Designing an antibody Fv against a phosphopantetheine-binding protein from Eubacteriales

Target sequence, possibly one domain of the protein: MEEIMEKLLAYVTKSTNSKEIYSTDNIFEKGLVHSLFAMQLILYIEKEFDIELEDEELDFDKIKSVKDITELVYSKM

Starting Fv, numbered sequentially along each chain: VH: QVQLQQSGAELVRPGASVTLSCKASGYTFTDGAMHWVKQTPVHGLEWIGTIDPGNGKTAYNQKFKGKAILTAGKSSSTAYMELRSLTSEDSAVYYCTGNYGNSEYWGQGTLVTVSA VL: DVVMTQTPLSLPVSLGDQASISCRSSQSLLSSNGLTFLHWYLQKPGQSPNLLIYKVSDRASGVPDRFSGSGSGTDFTLKISRVEAEDLGVYFCSQIRPLSQTFGGGTKLEIK

Predicted structure:
């Protein structure tokens, strides 16, 4: 289901005021300077998809791209 | 241009509660999260918690769970922090800070003094 | 929690001096992709903190190039090549995890 990815791409693009984000882009390197966006992103993910991320999942390596986040969300639904 | 305007200084008694506000302007309030930070001479800067104003979801520093309650009013573009059961340890300057795009914005701070 | 320890607590300087501030974390801040979310803030007298350096070494918009950051793992340094009066204030390092942030205790840069 690509609905998860579409929502995440739209959210990240809008919230970072970016022109275009690819699903494989590292969102913390490409135009994003402040890791407080990670906090914002986690709150969005948990609410939008009605899931709770565990401490082990709260890792920049696991949330670095929309593709990775989509797979993580899918795995917990 | 982005501005975060915080409410004025508070002088309150122990045991009371106080609600601080942070009004955002110059960007769409629901596009960026709002964060709250406590500053004291003893502990320096401490992150209190974060709220997504679009959906009301919060996360808290464990130290401040039960002490701080974060809310937001979308129509007023204002974030709120209630501090409960005040003690002298709650005397501090409290900042709101937000991120939007590639930038970080800070309010001017609100001094809270808890005095018998 | 990740504890951030800054040294020195106070750094008296003359204008034009080089200044160096150290920040040490209790855990490595290196992720597997090489990113390190170690930031520096400056709080000038009577003002809020402002972001100065992000991701160890990247200057925030408007920050002059006399400010440089370096380090990796657990040890980080902020250097000011030629201190100017506008650089005086308290410097904080900070680390950010996806749902937490901690700060160093601060270093006051002041005229001796």

All structures and binding effects described here were predicted by computer, and none was measured experimentally.

Round 1 tried VH T50L and VL R97G. VH T50 lay against target M39 and L43, while VL R97 grazed M39 and F60 (residues without a VH or VL label are the target's). The variant ranked lower than the starting design, which remained the incumbent. The leucine kept both contacts, but hydrogen bonds from VH N99 to Q40 and VL P98 to M39 disappeared, suggesting a disturbed fit.

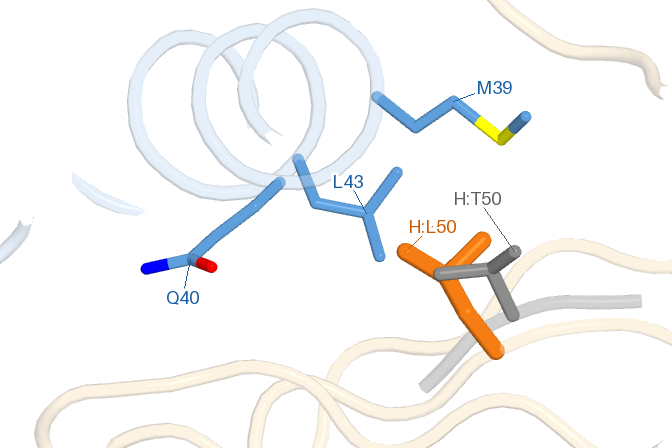
VH T50L near target M39, Q40 and L43, with the old side chain gray, the new one orange and target residues blue. These views use one predicted model apiece and draw its polar contacts as dashes; a bond that most other predictions lack is treated as absent in the text.

Round 2 made VH N99H/Y100L. The asparagine touched L36 and hydrogen-bonded to Q40, and the tyrosine skimmed S15 and N17. The predicted effect was positive, and this became the incumbent. The histidine contacted H34, L36, F37 and Q40, and the leucine settled against S15 and N17. Fuller packing by CDR-H3 probably outweighed the loss of VH D31's salt bridge to K14.

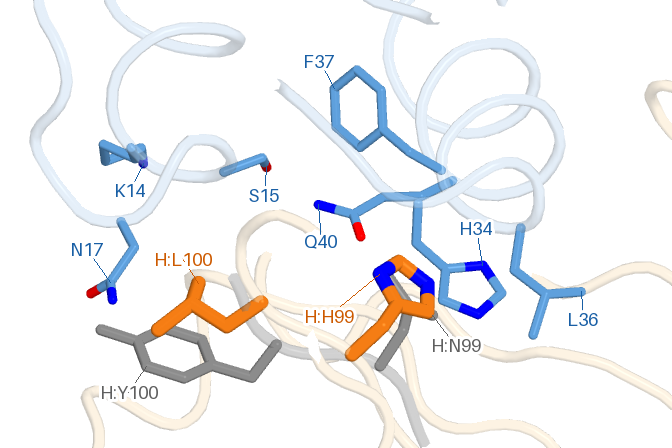
VH N99H/Y100L with target K14, S15, N17, H34, L36, F37 and Q40.

Round 3 combined VH T50R/S103E with VL F37A/S100G. VH T50 met M39 and L43, VL F37 met F28, S35 and F60, and the serines only brushed H34 and M39, respectively. It ranked far lower, with no reliable pose. Placing a charge against hydrophobic residues and removing an aromatic ring were both plausible causes.

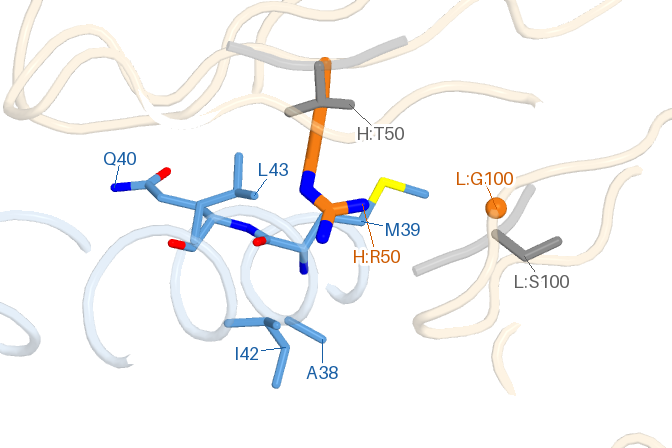
VH T50R and VL S100G, laid onto the earlier design's pose, with target A38, M39, Q40, I42 and L43.

Round 4 tested VH D31L and VL F37L/R97A/P98D. VH D31 made backbone hydrogen bonds to S15 and Q40, and VL F37 and R97 sat as before. VL P98 shared a backbone hydrogen bond with M39 and touched L58, D59, F60 and I63. The set was predicted to be strongly deleterious, again without a trustworthy pose. An aspartate may have suited that largely hydrophobic patch poorly, especially beside acidic D59.

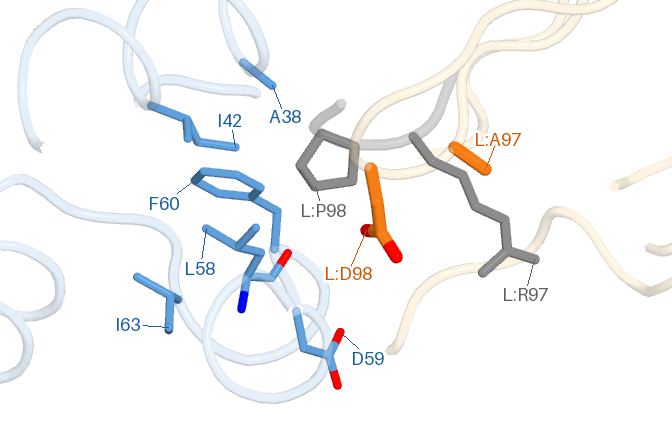
VL R97A/P98D with target A38, I42, L58, D59, F60 and I63.

Round 5 brought VH D52N/N102I and VL I96V. VH D52 hydrogen-bonded to Y11 and touched L43, VH N102 touched G31, and VL I96 rested on S35 and L36. This design ranked higher and replaced the incumbent. VH N52 added a hydrogen bond to the Q40 backbone, plausibly because an amide can donate one where a carboxylate cannot. VH I102 reached hydrophobic V33 as well as G31, and VL V96 kept the old contacts. The edits' separate contributions were unknown.

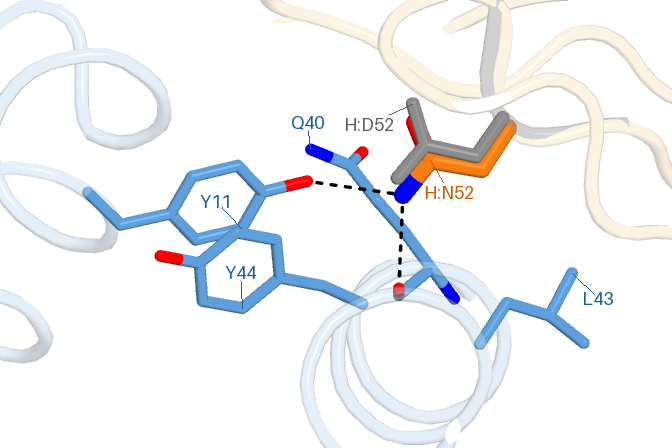
VH D52N with target Y11, Q40, L43 and Y44.

Round 6 tried VH A59E/L100I and VL F37I. VH A59 hardly reached L43, VH L100 lay on S15 and N17, and VL F37 spanned F28, S35 and F60. The predicted effect was negative. The glutamate met L43, but VH I100 lost S15 and VL I37 lost F28. A branched side chain probably could not replace the ring between two target phenylalanines.

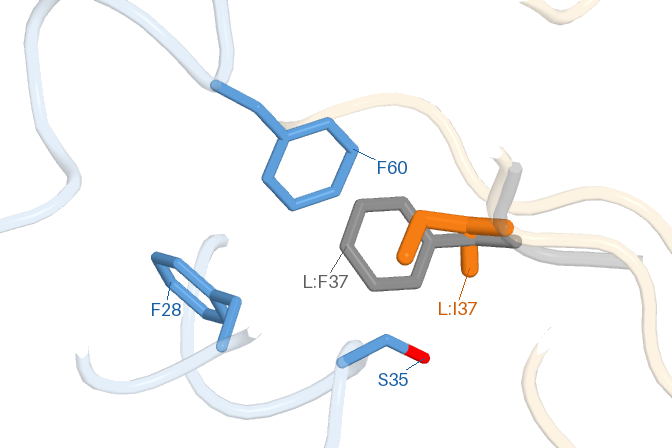
VL F37I with target F28, S35 and F60.

Round 7 made VH D31G/G32L. The aspartate touched K14 and made backbone hydrogen bonds to S15 and Q40, while the glycine grazed Q40. The pair ranked much lower. Both new residues merely brushed Q40, and VH L100 and G101 lost their hold on S15. Changing CDR-H1 seemed to have loosened CDR-H3 too.

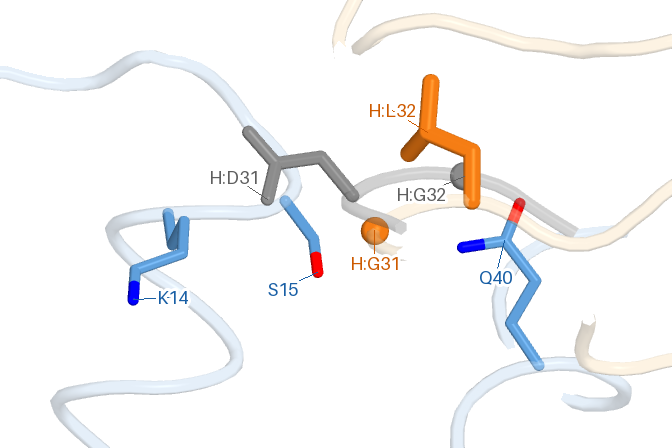
VH D31G/G32L with target K14, S15 and Q40.

Round 8 paired VH G32L with VL S31V/S100G, replacing residues that only skimmed Q40, F60 and M39, respectively. It was predicted to be neutral, so the incumbent stayed. The leucine gained S15 and the valine F60, but VH N52 lost its bond to Q40. Since VH G32L was tolerated here, VH D31G became the likelier culprit in round 7.

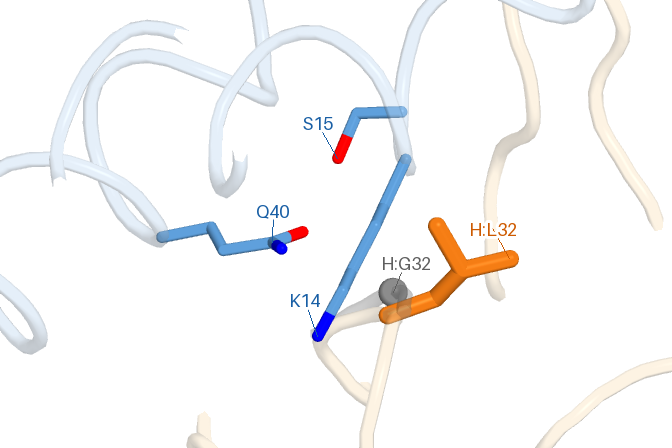
VH G32L with target K14, S15 and Q40.

Round 9 tested VH N55D/I102L and VL S31F. VH N55 hydrogen-bonded to the L43 backbone and touched K47, VH I102 covered G31 and V33, and VL S31 grazed F60. The predicted effect was strongly negative. The phenylalanine reached F60, but the aspartate lost the hydrogen bond without forming a salt bridge to K47. The leucine made only faint contact, so side-chain shape may have mattered at VH 102.

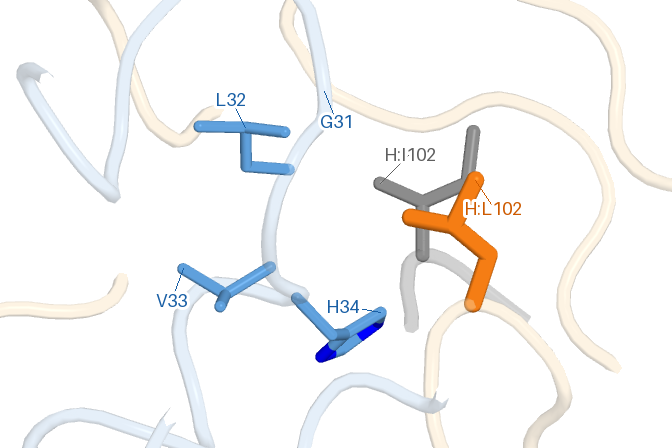
VH I102L with target G31, L32, V33 and H34.

Round 10 introduced VH N52L and VL F37L/S100N. VH N52 bonded to Y11 and Q40 and touched L43, VL F37 held F28, S35 and F60, and VL S100 brushed M39. The result ranked far below the incumbent. VH L52 touched Q40, L43 and Y44 but made neither hydrogen bond, and VL L37 kept only S35. Both losses probably hurt.

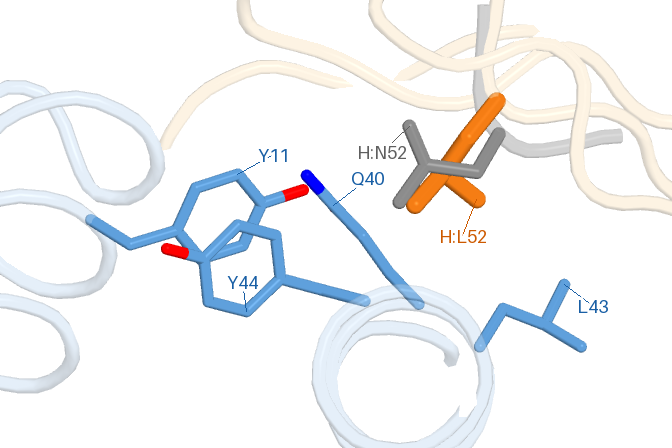
VH N52L with target Y11, Q40, L43 and Y44.

Round 11 combined VH N55V with VL S32K/N33S/R97S. VH N55 contacted L43 and K47, VL S32 hydrogen-bonded to D59, VL N33 touched D61, and VL R97 skimmed M39 and F60. The combination was predicted to be beneficial and became the incumbent. The valine lay against Y44 and K47. VL K32 and S33 both made backbone hydrogen bonds to D61, with the serine adding another bond, while VL S97 stayed peripheral. VH D31 also regained its salt bridge to K14. New packing on Y44 and a firmer hold on D61 were plausible reasons, though neither was tested alone.

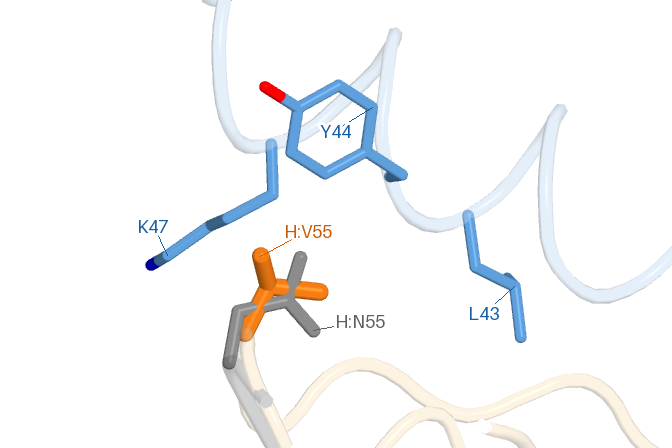
VH N55V with target L43, Y44 and K47.

Round 12 tried VH H35L/V55Y/G101L and VL V96L. VH H35 touched L36 and M39, VH V55 touched Y44 and K47, and VL V96 touched S35 and L36. VH G101 paired its backbone with those of S15 and H34. The variant ranked much lower. The tyrosine gained Y11 and VL L96 kept its contacts, but VH L35 lost L36 and VH L101 exchanged both hydrogen bonds for contact with T16. A side chain there probably kept the backbones apart.

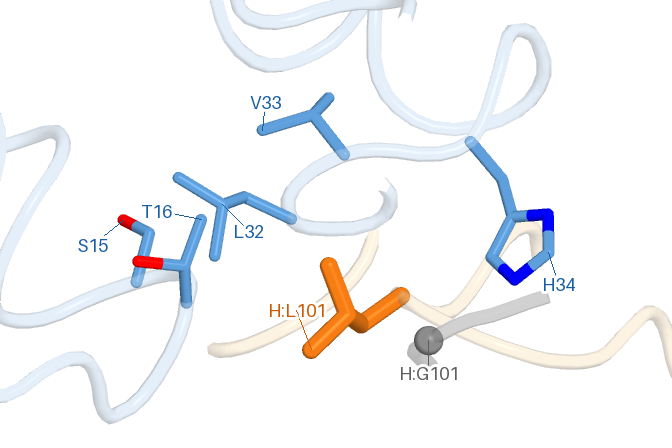
VH G101L, with the old binder laid onto the new pose, near target S15, T16, L32, V33 and H34.

Round 13 made VH G101S and VL K32I/S97G. The glycine bonded to S15 and H34, the lysine engaged D61, and the serine grazed M39 and F60. The prediction was strongly deleterious. VH S101 kept the H34 bond and added one to L32, but lost S15, and VH L100 came away from S15 and N17. Even serine may have been too large here, although VL I32 also lost packing on D61.

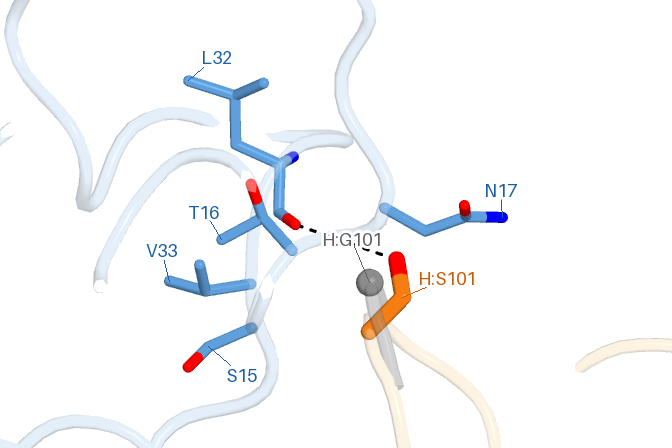
VH G101S with target S15, T16, N17, L32 and V33.

Round 14 tested VH D31S and VL P98Y. The aspartate formed a salt bridge with K14, and the proline bonded to the M39 backbone while touching L58, D59 and F60. The predicted effect was negative. The tyrosine hydrogen-bonded to the backbone of those three residues and reached I63, but that apparently did not repay losing the M39 bond and the salt bridge.

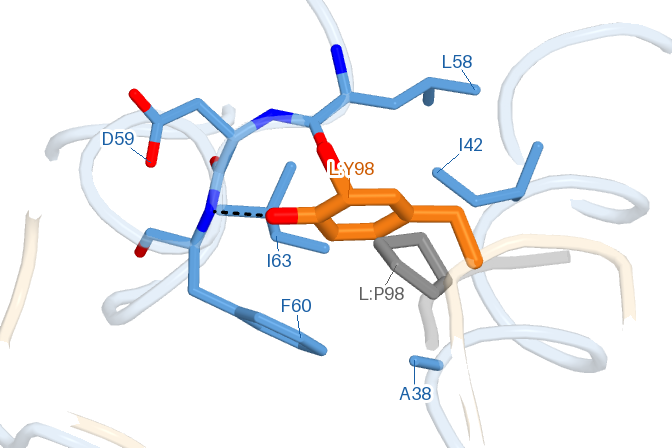
VL P98Y with target A38, I42, L58, D59, F60 and I63.

Round 15 tried VH M34I/L100I. The methionine had no consistent target contact, and the leucine lay on S15 and N17. The variant ranked level with the incumbent, which stayed. VH I34 remained out of contact and VH I100 only brushed its partners, while VH A33 regained a bond to Q40. This tolerance suggested that VL F37I or VH A59E had caused the drop in round 6.

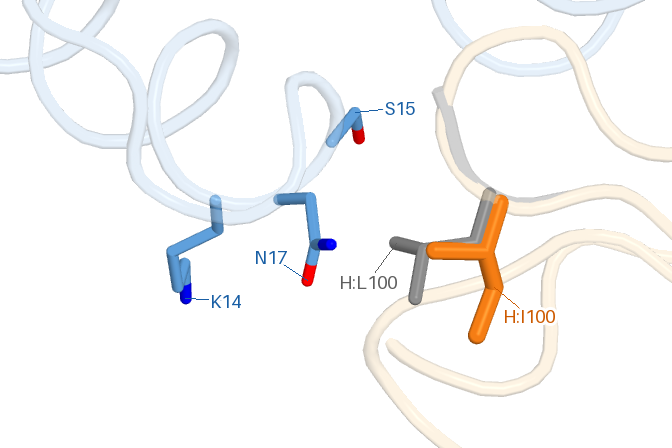
VH L100I with target K14, S15 and N17.

The best design overall came from round 11, carrying VH D52N/N55V/N99H/Y100L/N102I and VL S32K/N33S/I96V/R97S. It ranked far higher than the start and had a confidently predicted interface.

Final Fv: VH: QVQLQQSGAELVRPGASVTLSCKASGYTFTDGAMHWVKQTPVHGLEWIGTINPGVGKTAYNQKFKGKAILTAGKSSSTAYMELRSLTSEDSAVYYCTGHLGISEYWGQGTLVTVSA VL: DVVMTQTPLSLPVSLGDQASISCRSSQSLLSKSGLTFLHWYLQKPGQSPNLLIYKVSDRASGVPDRFSGSGSGTDFTLKISRVEAEDLGVYFCSQVSPLSQTFGGGTKLEIK

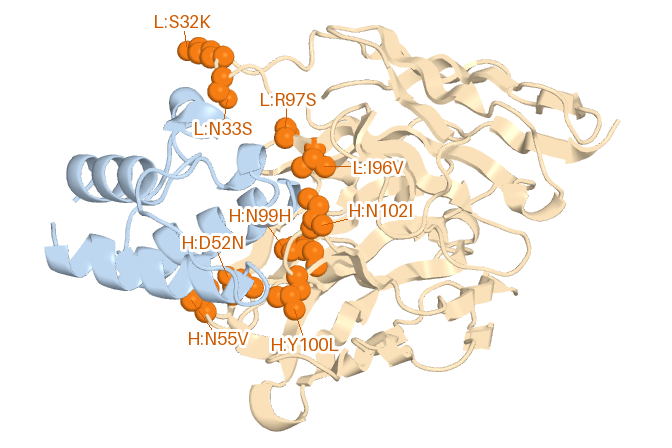
The final complex, with the target pale blue, the binder pale orange and side chains that differ from the start as orange spheres.

Although edits were always tested in groups, the predictions favored close packing along the target's helix from S35 to K47. VH H35 and H99 and VL V96 covered L36, while VH W47 and T50 and VL P98 and L99 surrounded M39. Small, hydrophobic VH V55 suited Y44 and K47. Beside the helix, they favored an aromatic ring at VL 37 for F28 and F60, and isoleucine at VH 102 near G31.

The favored polar contacts were an acid at VH 31 for K14, an amide at VH 52 for Y11 and Q40, and hydrogen bonds from VL K32 and S33 to D61. VH K57 with E46 and VH E104 with H34 were also present, but never varied.

The predictions argued against adding a side chain at VH G101, replacing VH D31, VL F37 or VL P98, enlarging VH T50, or trading VH N52's hydrogen bonds for hydrophobic bulk. Every variant that did one of these things ranked lower.